The target, a bacterial phosphoglycerate mutase: MLRSRTPFIPALASLALCGGQALAQDTASVAALVDALQSGGHILYVRHAMTETDYADQVAAKLGDCATQRVLSEAGWQQAKAIGAAISALEIPVGDVVSSEYCRAWQTADLAFGRYRQDAALNFAPAEDYTQSDLDMMSANVATVMTQIPQDGNLVIVGHDDPFEAATGIYPEPQGVAYVIAPRDDGFTVLGRIGPDDWPAS

The starting binder, a nanobody: QVQLQESGGGLVQPGGSLRLSCAASGSTISDYYTGWYRQAPGKQRELVAAIRSGGRKLYADSVKGRFTISRDNAKNTVYLQMNSLKPEDTAVYYCTAMEELFVPDYWGQGTQVTVSS

Co-folded model of the target and the binder:
Amino acid sequence: MLRSRTPFIPALASLALCGGQALAQDTASVAALVDALQSGGHILYVRHAMTETDYADQVAAKLGDCATQRVLSEAGWQQAKAIGAAISALEIPVGDVVSSEYCRAWQTADLAFGRYRQDAALNFAPAEDYTQSDLDMMSANVATVMTQIPQDGNLVIVGHDDPFEAATGIYPEPQGVAYVIAPRDDGFTVLGRIGPDDWPAS
Amino acid sequence: QVQLQESGGGLVQPGGSLRLSCAASGSTISDYYTGWYRQAPGKQRELVAAIRSGGRKLYADSVKGRFTISRDNAKNTVYLQMNSLKPEDTAVYYCTAMEELFVPDYWGQGTQVTVSS
């Protein structure tokens, strides 16, 4: 079963908790996700490609200044290109490509697709520890993009772990992972994920 | 199955401190988002603090700077250090474990914290 997320609306749906009974796993197969993407009308949320060794720049990074930011690694550069090549080879229609304003995100978009626009709504909050307000703001911002019905092809988002987690409750691991999302008028449904190495050959 | 047992609640004067503990059993607590919710009389349960995947921390706006969440994986225990306590912090505090953030799957029985002169 597919999971629906409504980041701004409190879950008014269930007064009675269904205990921990038979939960259908909501993860579609990679083949089914590719079929959905080939039909268009979906959103593909890609966490930026692999970066250099783990260090935090949550506070130190300055927008517009890549020298202050955590950079893509050589492997990340190749990963981004490989993701783009796989999407092209599968003939998945790519409409708009939108990234956060952080260099690792728009560089991933550029390497994979050769085009993008930036949208501050996809930025992470610049704090080491978050408050509920930080998460609510990131969730609200990301939802403005993840509820849009694509007019042509699929909408590709290249973003970060924290805004995605704020909006969905799901931590997107590893870097380069892609989530397939069905937009709705009142929210969105996460259909499943495709790991950076799990794109079918062809 | 995760079982959670809170301890450390009590009566304290405004400006005082308490440390809550949550001992977990039946599973490794680091496999979950773990945290604390509270419920004041007549109010809904609200998130107080959580440790997210990767060890990063989340706090309610009203407690940031006063409360500190931590986790001891060797003891399978989550802690909430509560400093500069206010009457508004009076509530039953519940330890939780979640497979997805904000969707508590397991709850402790709760421990009462009362801040009163």

The site spans loops and helices in two main stretches of the target, Ala127 to Leu135 and Asp161 to Glu173, both rich in acidic residues. Numbering runs sequentially along each chain rather than by an antibody scheme. All structures and binding outcomes here are computed predictions, untested by experiment.

## Candidate 1

Q: In CDR3, binder Glu100 forms salt bridges with target Arg3 and Arg5. What does E100I do?

A: By the model, binding is about as likely as before, and the change is not kept. Ile100 rests against target Gly169, which may offset the lost bridges.

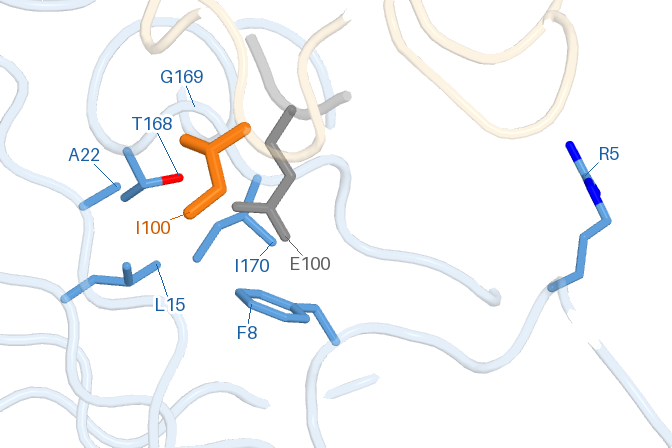
E100I near target Gly169 and Ile170, with the old side chain gray, the new one orange and target residues blue. These views use one predicted model apiece and draw its polar contacts as dashes; the text follows the consensus of the predictions, so the two can differ.

## Candidate 2

Q: Binder Arg52, in CDR2, pairs with target Asp162 and Glu165. How does R52Y fare?

A: The model finds it far less likely to bind and cannot place it reliably. Tyrosine lacks the positive charge that probably suits these acids.

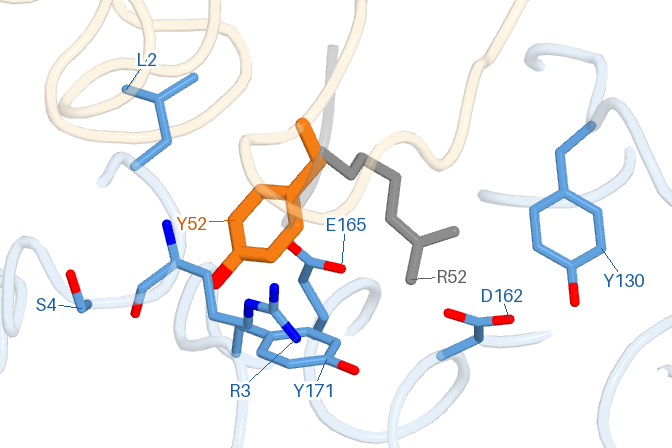
R52Y beside target Asp162, Glu165 and Tyr171.

## Candidate 3

Q: In CDR2, Leu58 lies against target Tyr130, Thr131 and Leu135. Binder Tyr59 touches target Asp129 and makes backbone hydrogen bonds with Tyr130 and Gln132. What follows from L58H/Y59K?

A: Predicted binding becomes much less likely, with no dependable structure. Two more polar side chains may spoil the packing, but neither can be singled out.

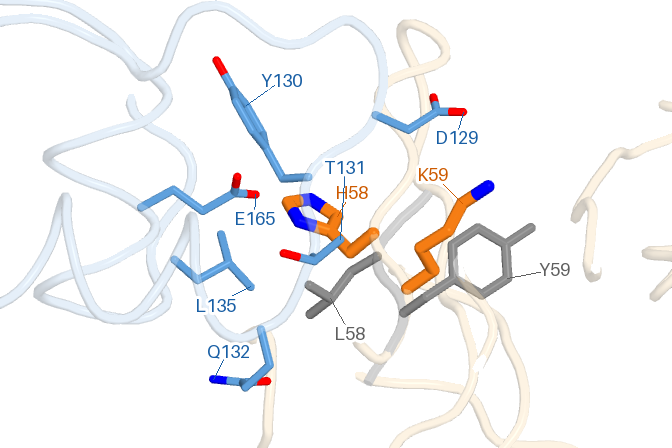
L58H/Y59K near target Asp129, Tyr130 and Leu135.

## Candidate 4

Q: R52L/E100I replaces the binder's partners for target Asp162 and Glu165 and for Arg3 and Arg5, respectively. What happens?

A: This candidate is far less likely to bind, by the model, and its placement is uncertain. Since E100I alone was neutral, losing Arg52 is the probable cause.

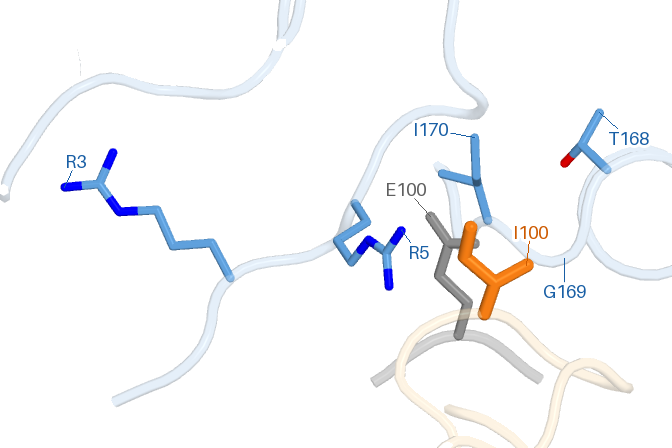
E100I with target Arg3, Arg5 and Gly169.

## Candidate 5

Q: Binder Lys57 bonds backbone to backbone with target Tyr130, while its neighbor Leu58 contacts target Tyr130, Thr131 and Leu135. What about K57R/L58Q?

A: The modelled chance of binding falls steeply, and no clear arrangement emerges. Arginine preserves the charge, so polar glutamine on a largely nonpolar patch is the likelier cause, though this pair cannot establish that.

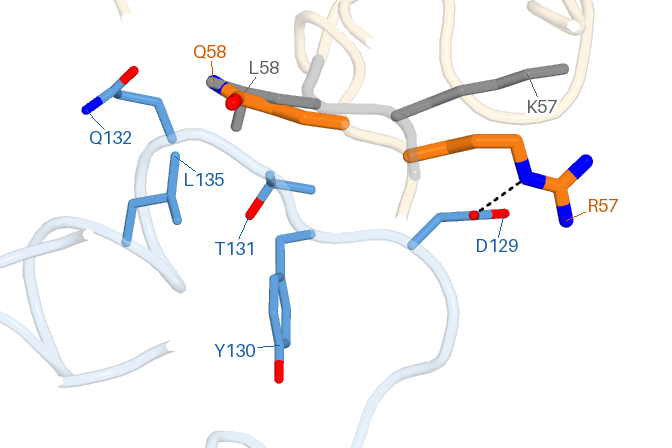
K57R/L58Q beside target Asp129, Tyr130 and Leu135.

## Candidate 6

Q: CDR2's Arg56 forms salt bridges with target Asp161 and Asp162. What is the effect of R56Q?

A: Binding is far less likely in the model, which settles on no orientation. Neutral glutamine presumably cannot replace the attraction to two adjacent acids.

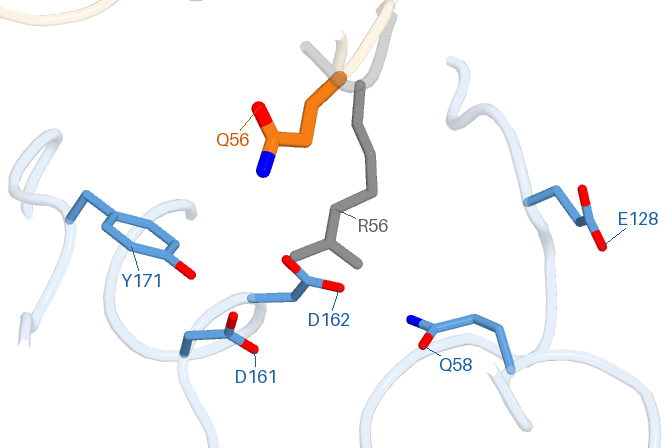
R56Q laid onto the earlier design's pose, near target Asp161 and Asp162.

## Candidate 7

Q: Ser53 in CDR2 sits against target Tyr171. Does S53T matter?

A: The predicted likelihood of binding hardly moves, and serine stays. Thr53 makes no lasting contact, suggesting that the original one contributes little.

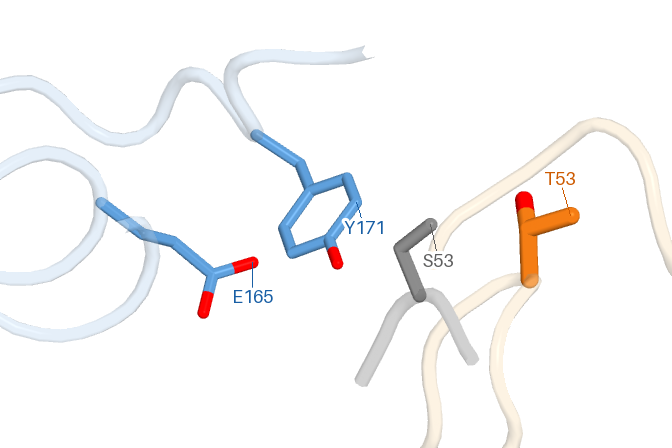
S53T near target Glu165 and Tyr171.

## Candidate 8

Q: CDR1's Tyr33 presses on and hydrogen-bonds to target Glu165, and binder Tyr59 runs along target Asp129, Tyr130 and Gln132. How does Y33Q/Y59V do?

A: It is much less likely to bind, by the model, and yields no trustworthy contacts. Either lost aromatic ring could be responsible.

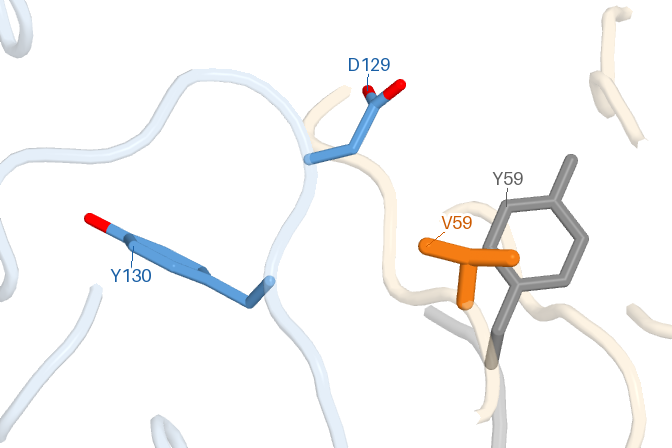
Y59V beside target Asp129 and Tyr130.

## Candidate 9

Q: What does Y33Q do alone, changing just the tyrosine that meets target Glu165?

A: The model again makes binding far less likely, without a reliable placement, so this change could explain the previous result. Glutamine can hydrogen-bond too, which suggests that the ring's reach and packing matter. The starting design remains the best design so far.

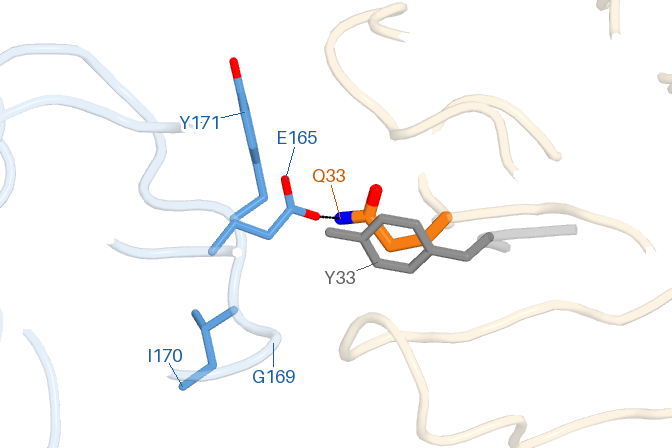
Y33Q near target Glu165 and Tyr171.

## Candidate 10

Q: Binder Arg52 pairs with target Asp162 and Glu165, and CDR3's Phe102 leans on target Gln132 and Leu135. What comes of R52L/F102I?

A: Its computed prospects of binding drop sharply, leaving the complex poorly defined. This fits the earlier replacements of Arg52, while the share due to F102I is unknown.

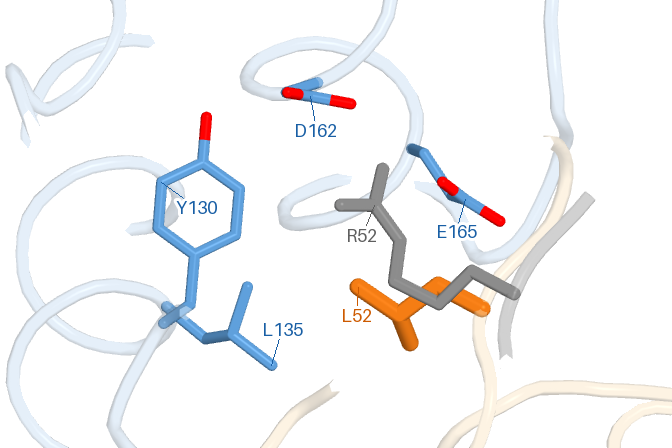
R52L with target Asp162 and Glu165.

## Candidate 11

Q: Binder Lys57 bonds to the backbone of target Tyr130, and binder Leu58 touches target Tyr130, Thr131 and Leu135. What about K57R/L58I?

A: It is more likely to bind, by the model, and becomes the best design so far. Arg57 keeps the backbone bond and adds packing and a salt bridge with target Asp129, while Ile58 touches only target Leu135. The binder shifts, and its Asp61 loses a hydrogen bond to target Thr131.

The new bridge plausibly helps, although neither change is tested alone. Candidate 5 differs only in having Gln58, so that position appears to need a nonpolar side chain.

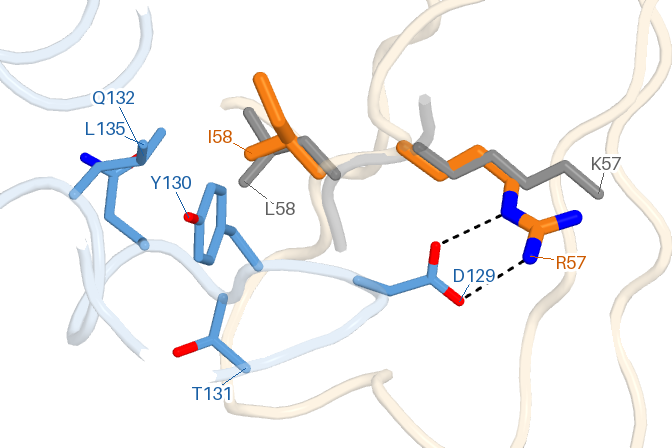
K57R/L58I beside target Asp129, Tyr130 and Leu135.

## Candidate 12

Q: Binder Ile58 contacts target Leu135, and CDR3's Glu99 grazes target Gly169. What does I58Y/E99V do?

A: Modelled binding becomes far less likely, with no credible placement. Tyrosine may be too bulky at 58, but E99V could also contribute.

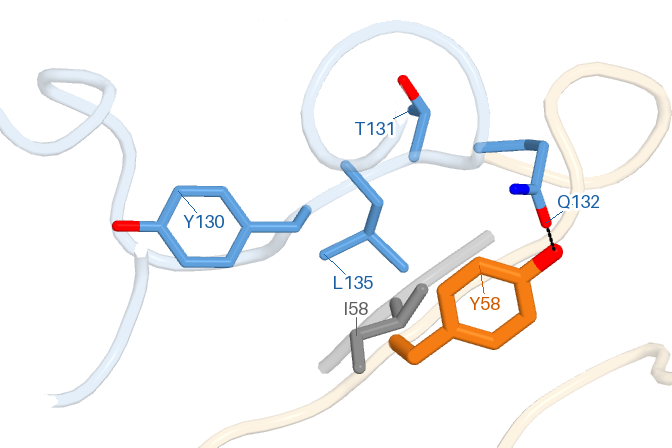
I58Y near target Tyr130 and Leu135.

## Candidate 13

Q: Binder Glu100 now only brushes target Arg3, Arg5, Gly169 and Ile170, and CDR3's Val103 has no consistent contact. How does E100I/V103N fare?

A: The model rates it more likely to bind, and both changes carry forward. Ile100 settles against target Gly169, and Asn103 skims target Leu23. Binder Asp61 regains its bond to target Thr131, while binder Arg56 leaves target Gln58.

E100I was neutral earlier. With its salt bridges already gone, Glu100 may now be cheaper to replace, though V103N may share the credit.

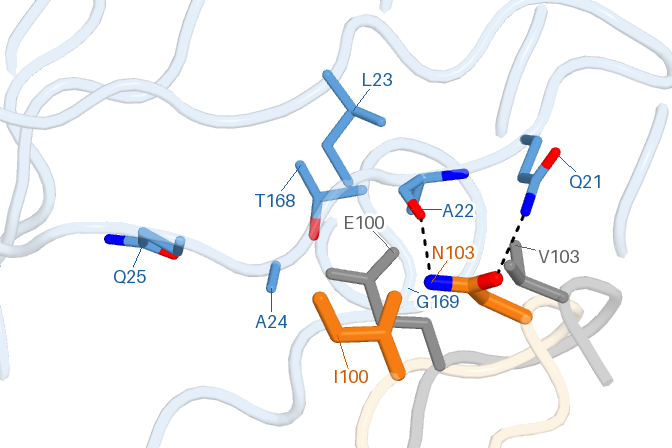
E100I/V103N with target Leu23 and Gly169.

## Candidate 14

Q: Binder Tyr59 lies on target Asp129 and bonds to the nearby backbone, while binder Phe102 covers target Gln132 and Leu135. What follows from Y59E/F102M?

A: The pair is predicted to be much less likely to bind. Glu59 retains both backbone bonds, but Met102 scarcely reaches target Gln132. Binder Arg56 gains contacts with target Gln58, Glu128 and Asp129. Lost aromatic packing, or an added negative charge near target Asp129, may outweigh these.

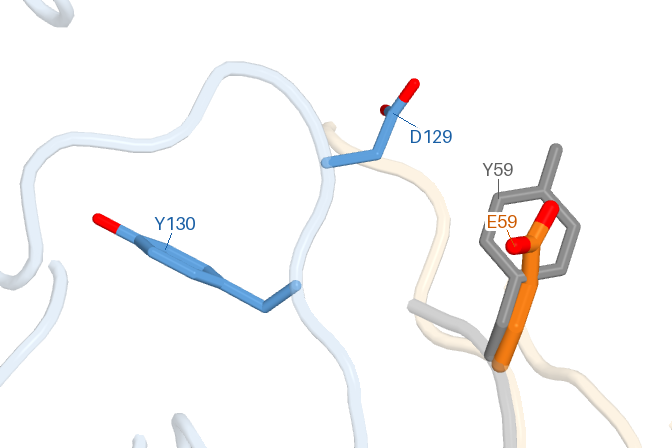
Y59E beside target Asp129 and Tyr130.

## Candidate 15

Q: Binder Arg52 now rests on target Tyr171. What is the effect of R52K?

A: Binding is less likely, by the model, so arginine stays. Lys52 only grazes target Tyr171, although binder Arg56 gains packing and a hydrogen bond with target Gln58. Charge alone seems insufficient, perhaps because arginine's flat end fits an aromatic ring better.

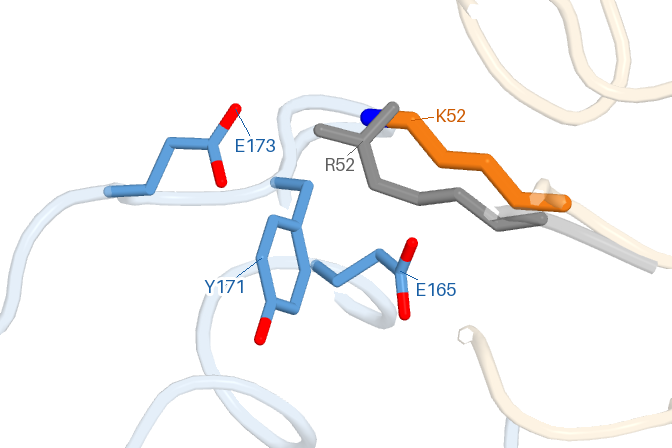
R52K near target Glu165, Tyr171 and Glu173.

## Candidate 16

Q: Binder Asn103 lightly touches target Leu23. What does N103S do?

A: The model sees about the same chance of binding, and asparagine is retained. Ser103 just brushes target Arg3, consistent with a peripheral position.

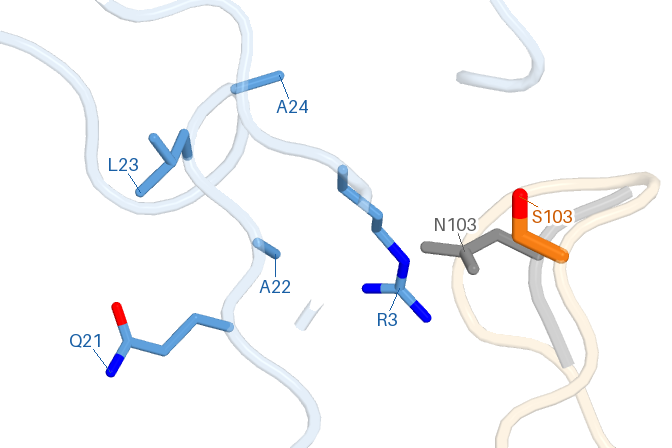
N103S with target Arg3 and Leu23.

## Candidate 17

Q: Thr28 in CDR1 makes no regular contact with the target. What does T28S do?

A: By the model, this candidate is more likely to bind, making it the best design so far. Ser28 also lacks a regular contact, so its own interactions do not explain the gain. Elsewhere, binder Arg52 gains a salt bridge with target Glu173, and the backbone of binder Gly54 hydrogen-bonds to target Tyr171. A subtle loop adjustment may be responsible, although binder Asp31 also comes near the like charge of target Glu173.

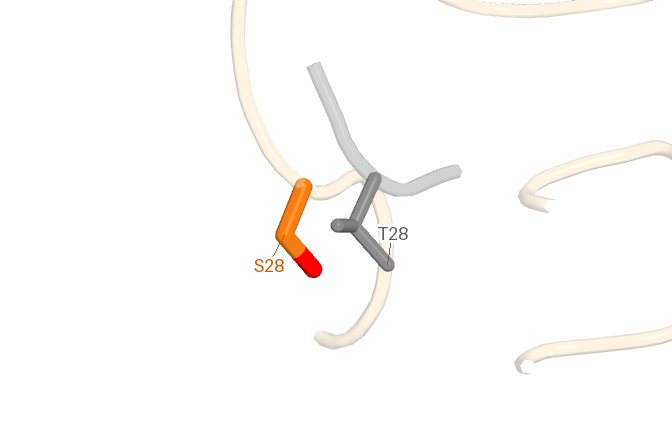
T28S, with no target residue close enough to draw.

## Candidate 18

Q: Binder Arg57 pairs with target Asp129 and bonds to Tyr130, while binder Ile100 sits on target Gly169. How does R57M/I100L fare?

A: It is far less likely to bind in the model and is set aside. Met57 barely reaches target Tyr130, and Leu100 only skims target Gly169 and Ile170. The binder shifts, losing its recent bonds to target Tyr171 and Glu173, while its Arg52 and Arg56 pair with target Glu165 and Asp161, respectively. Losing the bridge to target Asp129 is a plausible cause, but the changes are not separated.

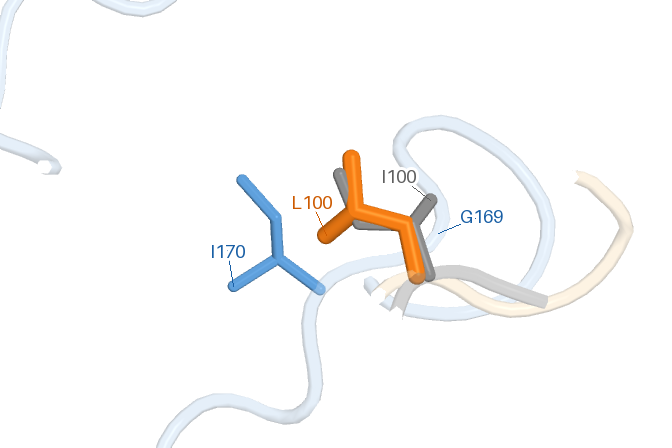
I100L near target Gly169 and Ile170, with the old binder laid onto the new pose.

## The final design

Candidate 17 is the best overall. It carries T28S/K57R/L58I/E100I/V103N and, by the model, is far more likely to bind than the start, with a confidently predicted interface.

Its sequence: QVQLQESGGGLVQPGGSLRLSCAASGSSISDYYTGWYRQAPGKQRELVAAIRSGGRRIYADSVKGRFTISRDNAKNTVYLQMNSLKPEDTAVYYCTAMEILFNPDYWGQGTQVTVSS

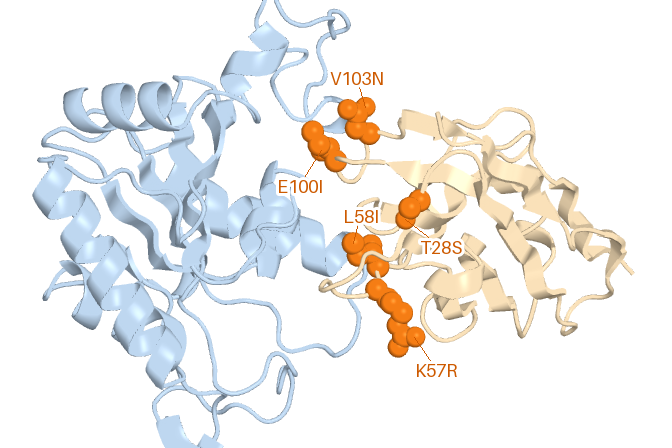
The final complex, with the target pale blue, the binder pale orange and side chains that differ from the start as orange spheres.

## What this target wants

The predictions favor a positively charged CDR2 against this acidic site. Binder Arg52 and Arg57 pair with target Glu173 and Asp129, respectively, while binder Arg56 lies against target Gln58 and Tyr130. Backbone bonds from binder positions 57 and 59 hold target Tyr130 and Gln132, supported by framework Asp61 at target Thr131 and Ser133.

They also favor shaped packing: Tyr33 on target Glu165, an aliphatic residue such as isoleucine at 58 on target Leu135, and nonpolar Ile100 and Leu101 over target Gly169. Aromatic residues at binder positions 59 and 102 look worth keeping, though the evidence comes only from paired changes. Serine at 28 seems to help indirectly, while 53 and 103 tolerate the small polar replacements tried.

The predictions argue against replacing binder Tyr33, neutralizing the CDR2 arginines, using even lysine at 52, or putting a polar or bulky side chain at 58.